Nanobody substitutions against a ubiquinol-cytochrome c reductase iron-sulfur subunit

The target was the ubiquinol-cytochrome c reductase iron-sulfur subunit from Streptomycetaceae: MAAPGSGDPVYLQQPEEGRYTALSGVCTHSGCTVNPPEDGRFVCPCHNSCFDAATGAVLQGPATKALARFGITRTGDQLHLGTETA

The starting nanobody, numbered sequentially along its chain, was: QVQLVESGGGLVQAGGSLRLSCAASGSISKIYQIGWYRQAPGKQRELVAAIYSGGIFIYADSVKGRFTLSRDNAKNTVYLQMNSLKPEDTAVYYCNVQYDRAYWGQGTQVTVSS

The two are predicted to dock like this:
């Protein structure tokens, strides 16, 4: 069975006007889905790891790796999701 | 608390079209994201198209120009119009709502024959 959930859900963020980031909602500690962001942070409900909503960087363990990031390109007023960029 | 019902899948020849619907029930007035993901055999589930809060649409590069997501707020329903279908679009398509957590539909099979 393929490893489900890697990279899904995807959370779209706009940390600055006109700049978008797409981050995986899969917590890097245990694979739980982090909640949608509040106050600039994602919080994983399983063990309370916290991640920066703009960058995906770890703010609070037990997770030690940042959320995966995906490429984004813009065509007119639509965004297009590419592959994981690290 | 949120229930999702997908419909519209089926078998279609390459070049054909299908329209998927996802009707949501429950409290979805303040959703973060609503859209569609798909999972082909042996692959990870991937985003196809979604509407995020603020009205931003995002599409996977692989469906660019062929799929169109739309929403009927009065019916709490999203639609995915899939045109110019290819065999590689064969997958189970899942409706997804991100509200206070992730909610997933049961999935609807789309099969595109050559």
């Amino acid at each position: 069975m393929a490893a489900p959930g890697s990279g899904d859900p995807v959370y779209l963020q706009q940390p600055e006007e006109g700049r978008y980031t797409a981050l995986s909602g899969v917590c890097t500690h245990s694979g739980c889905t982090v909640n949608p962001p509040e106050d600039g942070r994602f919080v994983c409900p399983c063990h309370n790891s916290c991640f920066d909503a703009a960058t995906g960087a770890v703010l609070q363990g037990p997770a030690t790796k940042a959320l995966a990031r995906f490429g984004i390109t813009r065509t007119g007023d639509q965004l297009h999701l590419g592959t994981e960029t690290a | 608390q949120v229930q999702l019902v997908e419909s519209g899948g089926g078998l279609v020849q390459a070049g054909g079209s299908l329209r998927l619907s996802c009707a949501a029930s429950g409290s979805i007035s303040k959703i973060y994201q609503i859209g569609w993901y798909r999972q082909a055999p042996g692959k990870q589930r991937e985003l196809v198209a979604a509407i995020y809060s603020g009205g931003i649409f995002i599409y996977a590069d692989s469906v660019k120009g062929r799929f169109t997501l739309s929403r009927d707020n009065a019916k709490n329903t999203v639609y995915l119009q899939m045109n110019s279908l290819k065999p590689e679009d064969t997958a189970v398509y899942y409706c997804n709502v991100q509200y206070d957590r992730a909610y997933w539909g049961q999935g609807t099979q789309v099969t595109v024959s050559s």

Nothing was measured at the bench; all structures and effects on binding were computed.

Trial 1. With F57L + A102P, predicted affinity increased. In the binder's CDR2, Leu57 kept the backbone hydrogen bond that Phe57 had made with target Leu79 and added contact with target Gln78. In CDR3, Pro102 settled against target Thr33, which Ala102 had only grazed. Either closer fit could have helped, and proline may also have stiffened the loop. Both substitutions were carried forward.

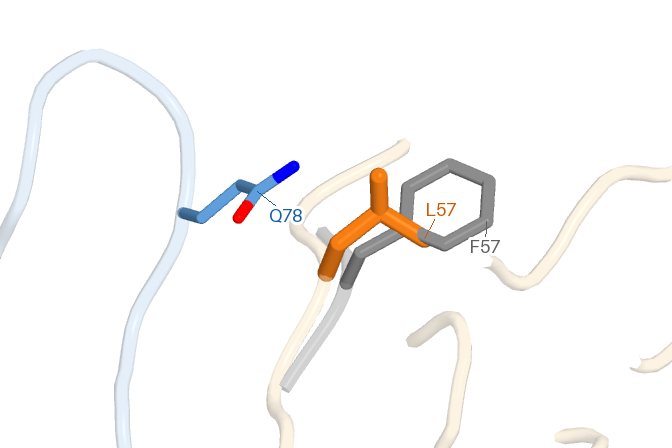
F57L beside target Gln78, with the old side chain in gray, the new one in orange and target residues in blue. Each close-up shows one of several predicted models, with close polar atoms joined by dashes; the text follows the consensus of the predictions, so the two can differ.

Trial 2. Y52V ranked far lower than the best design so far. Binder Tyr52, in CDR2, had hydrogen-bonded to the backbone of target Val10 and lain against Tyr11 and Leu12; valine kept only the Leu12 contact. Binder Gln98 also lost its bond to Val10, while binder Gln33 gained one. Valine cannot hydrogen-bond through its side chain, but with the neighbors rearranging too, the cause was uncertain.

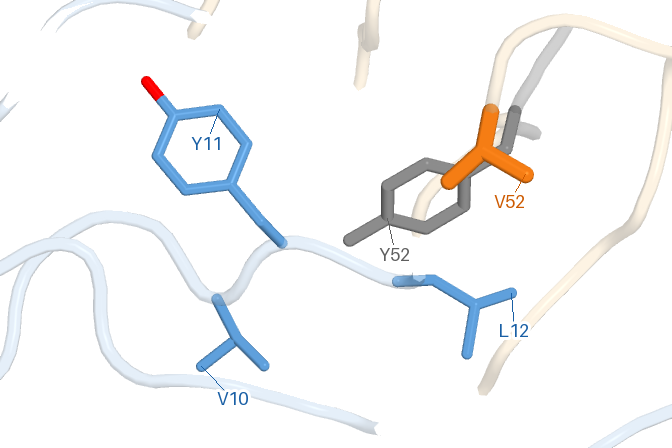
Y52V with target Val10, Tyr11 and Leu12.

Trial 3. Q98R was predicted to be strongly deleterious. The binder's Gln98, in CDR3, had hydrogen-bonded to the backbone of target Val10 and rested against Tyr11. With arginine, the nanobody could not be placed reliably, so there were no new contacts to compare. A long, charged side chain may have been hard to accommodate beside these largely nonpolar target residues.

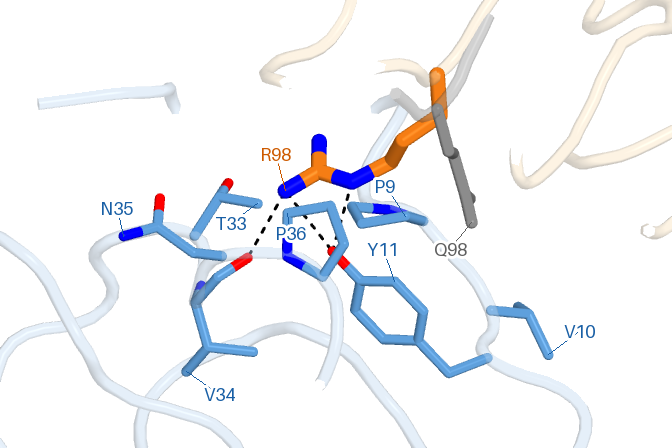
Q98R with target Pro9 to Tyr11 and Thr33 to Pro36.

Trial 4. Predicted binding was much weaker with Q33V + L57F, and no dependable binding mode emerged. Binder Gln33, in CDR1, had only brushed target Val10, while binder Leu57 had contacted target Gln78 and Leu79. Since the starting design had accommodated Phe57, suspicion fell on the loss of the polar glutamine, although Q33V was not tested alone.

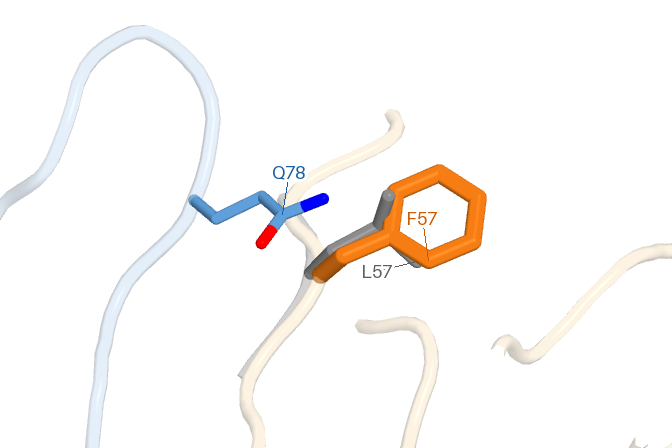
L57F beside target Gln78.

Trial 5. Y32L + P102W ranked much lower, leaving the position of the nanobody uncertain. Binder Tyr32, in CDR1, had covered target Tyr11, Pro36 and Pro37 and hydrogen-bonded to Gln13 and the Leu12 backbone. Binder Pro102 had sat against target Thr33. Losing a broad aromatic surface or forcing tryptophan into a proline's space could each have been responsible.

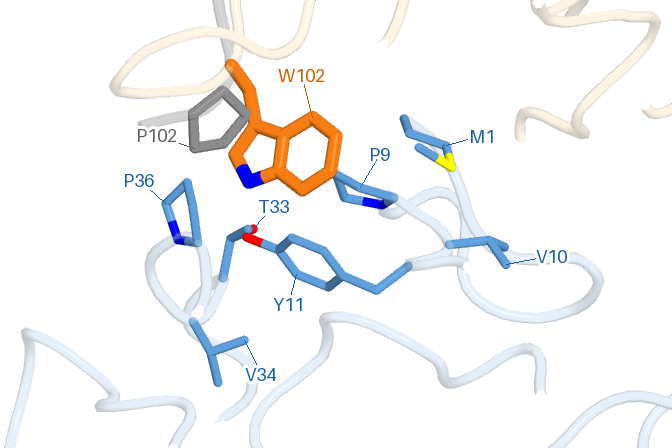
P102W with target residues including Pro9, Tyr11, Thr33 and Pro36.

Trial 6. The modelled interface deteriorated with Y32G + D100S. Glycine at binder position 32 held none of the tyrosine's contacts steadily, whereas binder position 100, in CDR3, only skimmed target Pro36 as either aspartate or serine. The salt bridge from the binder's framework Arg45 to target Asp8 also disappeared. Removal of the aromatic ring seemed the likelier cause, given how much surface it had covered.

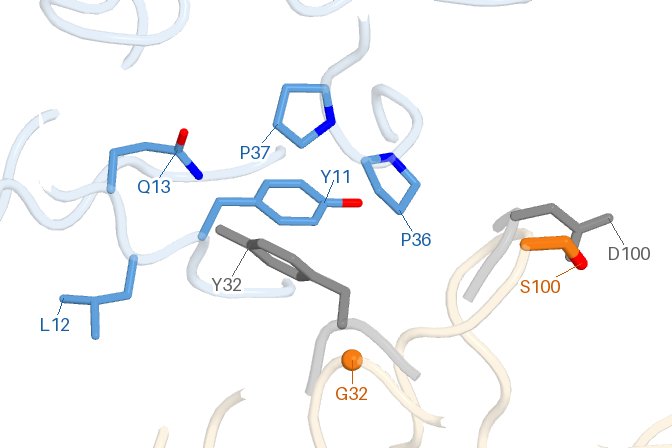
Y32G + D100S with target Tyr11, Leu12, Gln13, Pro36 and Pro37.

Trial 7. I58L + D100T was predicted to be neutral. In CDR2, binder Leu58 retained the isoleucine's contacts with target Leu79 and Leu81 and also reached His80. Binder Thr100 stayed at the fringe, near target Asn35 and Pro36. Elsewhere, binder Leu47 lost touch with target Val10, and binder Tyr52 with target Tyr11, perhaps offsetting the gain. Neither substitution was retained.

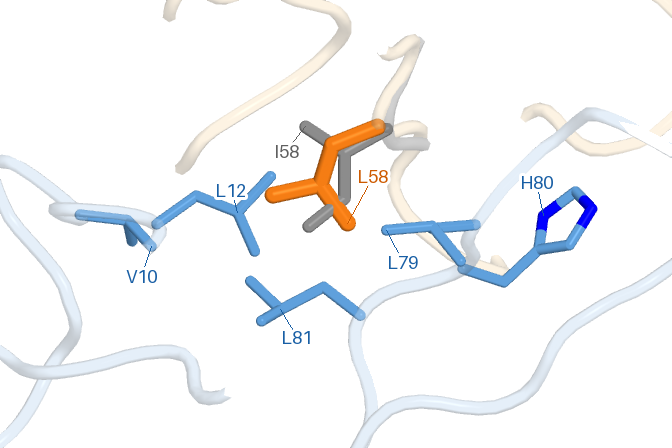
I58L with target Val10, Leu12, Leu79, His80 and Leu81.

Trial 8. Predicted affinity decreased with L57E. The binder's backbone hydrogen bond to target Leu79 survived, but glutamate gave up the leucine's contact with target Gln78. Nearby, binder Ile56 lost target Leu12, and binder Tyr59 lost target His80. A charged side chain that favors water apparently supported this stretch of CDR2 less well than leucine had.

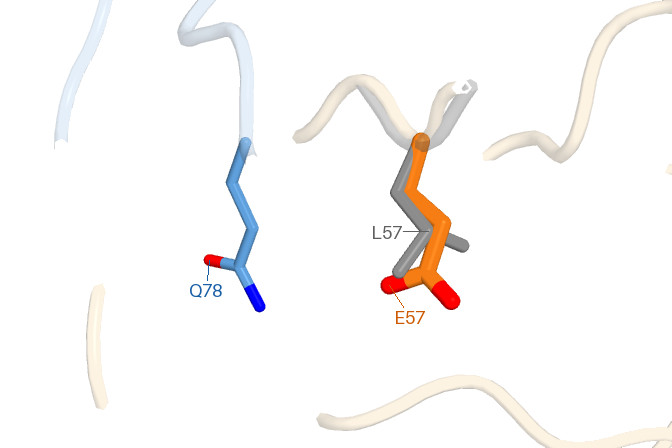
L57E beside target Gln78.

Trial 9. I58L + Q98L improved the modelled interface. Binder Leu58 again reached target His80. Binder Leu98 gave up the glutamine's hydrogen bond to target Val10 but lay against both Pro9 and Tyr11, nonpolar rings well suited to leucine. Binder Arg45 traded its salt bridge with target Asp8 for hydrogen bonds to the Gly7 backbone, and framework Tyr37 also met Gly7. Trial 7 hinted that Q98L mattered more, without isolating it. The pair joined the best design so far.

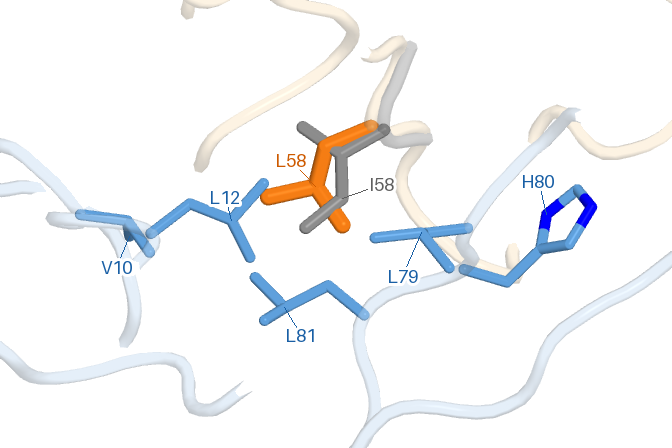
I58L among target Val10, Leu12 and Leu79 to Leu81.

Trial 10. With Y52F + L98F, predicted binding was far weaker. Binder Phe52 touched target Tyr11 and Leu12 but lacked the hydroxyl for bonding to the Val10 backbone. Binder Phe98 kept target Pro9 and Tyr11 and extended to Pro36, while binder Tyr37 and Arg45 let go of target Gly7. The larger ring at 98 may have shifted the fit, though its effect could not be separated from that of Phe52.

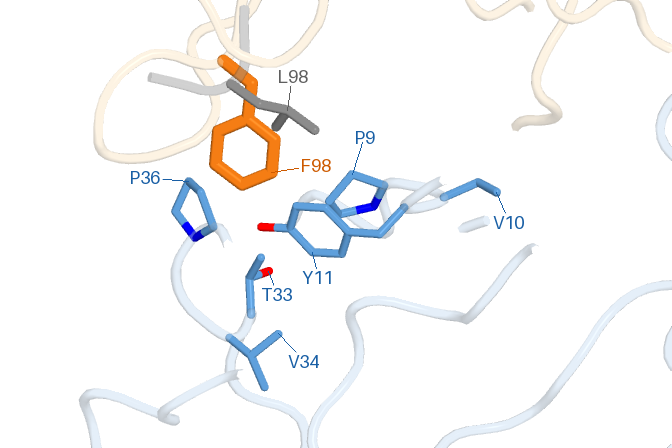
L98F with target residues including Pro9, Tyr11 and Pro36.

Trial 11. L58I + R101K ranked lower. Binder Ile58 touched the same target residues as leucine had, Leu79, His80 and Leu81. In CDR3, binder Lys101 remained as marginal to target Asn35 and Pro36 as arginine had been. The framework contacts with target Gly7 were lost, but the contacts at the substituted positions did not explain the decline.

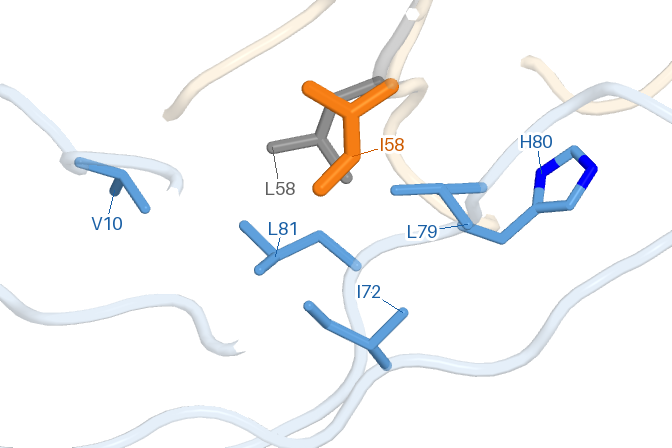
L58I with target Val10, Ile72 and Leu79 to Leu81.

Trial 12. L58F caused a large decrease in predicted affinity. The binder's new ring kept target Leu79 but left His80 and Leu81 for Leu12, Tyr20 and Ile72. The framework contacts with target Gly7 disappeared, and new hydrogen bonds from binder Gln33 to the target's Val10 and Leu12 backbone did not compensate. Phenylalanine was probably too bulky to sit where leucine had, even among hydrophobic neighbors.

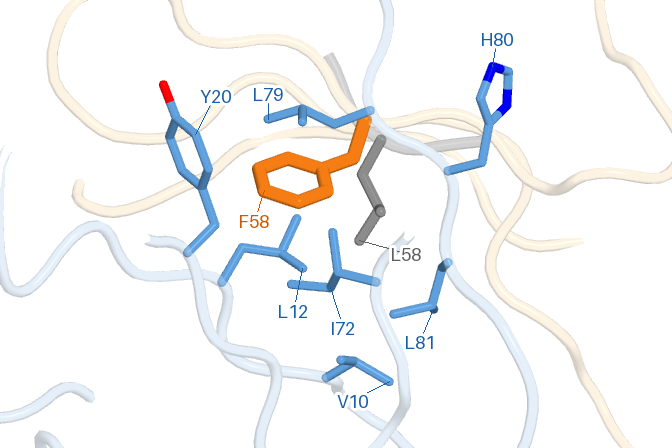
L58F with target residues including Leu12, Tyr20, Ile72 and Leu79 to Leu81.

Trial 13. Y32F left predicted binding essentially unchanged. Binder Phe32 stayed against target Tyr11 and Pro37, while losing the Pro36 contact and the hydrogen bonds to Leu12 and Gln13. This suggested that the ring supplied most of the position's value and that the hydroxyl was dispensable. Tyr32 was kept.

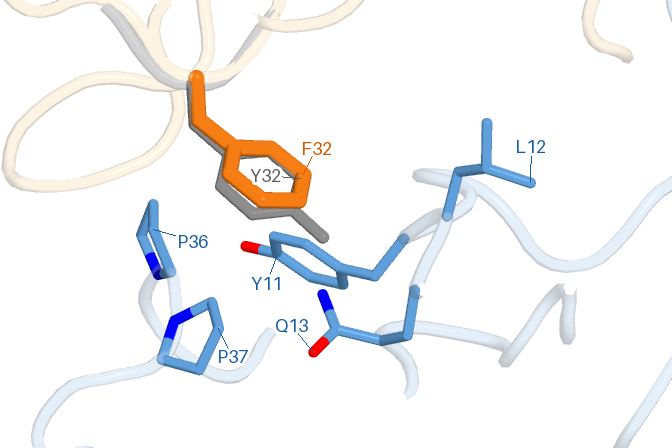
Y32F with target Tyr11, Leu12, Gln13, Pro36 and Pro37.

Trial 14. Y52R + Y99V ranked about level with the best design so far. Binder Arg52 still touched target Leu12 and hydrogen-bonded to its backbone in place of Val10's. Binder position 99, in CDR3, remained peripheral to target Pro36. Binder Gln33 gained bonds to the target's Val10 and Leu12 backbone, possibly balancing the loss of the framework's Gly7 contacts. The pair was not carried forward.

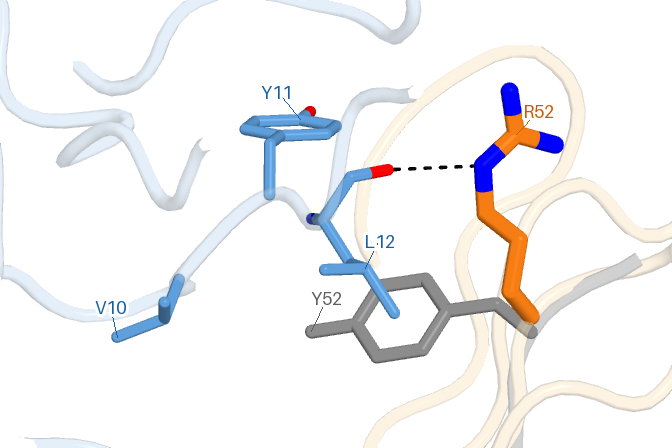
Y52R with target Val10, Tyr11 and Leu12.

Trial 15. Y52T was predicted to be beneficial and was adopted. Binder Thr52 kept contact with target Leu12 but lost the tyrosine's bond to Val10. Binder Gln33 now bonded to the backbone of both those target residues, and the Gly7 contacts survived. A small polar residue may have made room for the glutamine. Size alone could not explain it: the similarly shaped valine had ranked far lower, although in a design that still had Ile58 and Gln98.

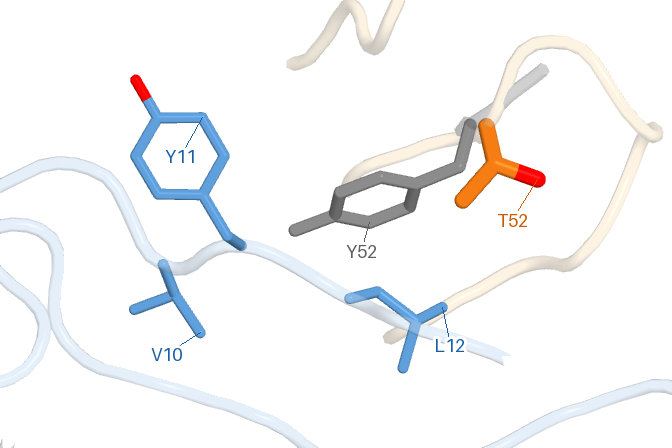
Y52T beside target Val10, Tyr11 and Leu12.

Trial 16. The modelled interface deteriorated sharply with L98W + Y99M. Binder Trp98 kept target Tyr11 but left Pro9 for Pro36, Pro37 and Phe42, while binder Met99 only grazed target Pro36. Binder Tyr32 lost its contact with target Tyr11 and its bond to Gln13. The tryptophan had plausibly intruded on Tyr32's space, though a contribution from Met99 could not be excluded.

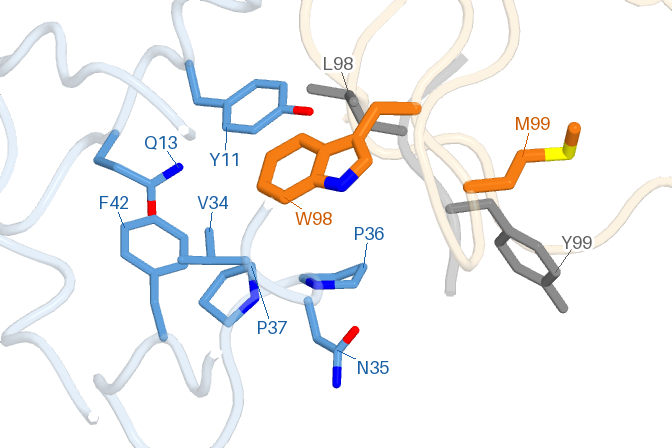
L98W + Y99M with target residues including Tyr11, Gln13, Pro36, Pro37 and Phe42.

The best design overall came from trial 15 and carried Y52T + F57L + I58L + Q98L + A102P. It ranked far higher than the start and had a confidently predicted interface: QVQLVESGGGLVQAGGSLRLSCAASGSISKIYQIGWYRQAPGKQRELVAAITSGGILLYADSVKGRFTLSRDNAKNTVYLQMNSLKPEDTAVYYCNVLYDRPYWGQGTQVTVSS

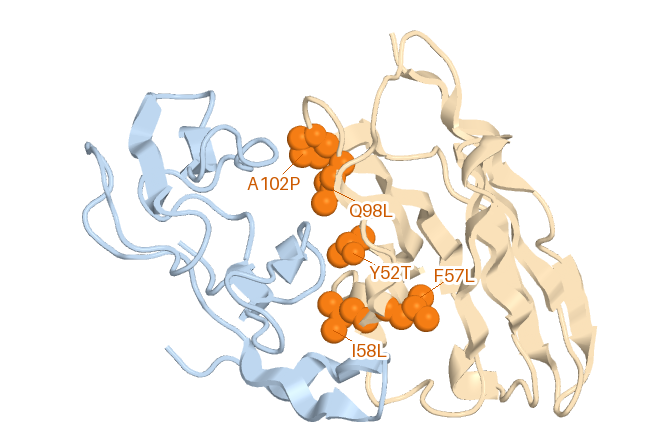
The whole final complex, with the target in pale blue, the binder in pale orange and side chains that differ from the start as orange spheres.

Taken together, the predictions favored a binder that paired with the target's backbone and covered the adjacent nonpolar surfaces with side chains of the right size. In CDR2, the backbones of binder Leu57 and Tyr59 bonded to target Leu79 and Leu81. Leucine suited both 57 and 58, the latter resting against target Leu79 to Leu81. Binder Ile56 covered target Leu12, Tyr20 and Leu79, while framework Tyr37, Arg45 and Leu47 held the target's Ser6 to Val10 stretch, although these four positions were never varied.

Around target Tyr11, the predictions favored an aromatic ring at binder 32, either tyrosine or phenylalanine, and a medium-sized aliphatic residue at 98. They also favored a small polar threonine at 52, accompanied by Gln33 bonding to the target backbone, and a compact proline at 102 against target Pro9 and Thr33. Binder positions 99 to 101 stayed at the margin, and the salt bridge to target Asp8 appeared expendable.

The clearest things to avoid, according to the predictions, were glutamate at binder 57, phenylalanine at 58, arginine at 98 and valine at 52, each tested alone. Paired substitutions also argued against large aromatics at 98 or 102, removing the ring at 32, and valine at 33. Reaching additional target residues did not reliably raise predicted affinity, particularly when established contacts were lost in the process.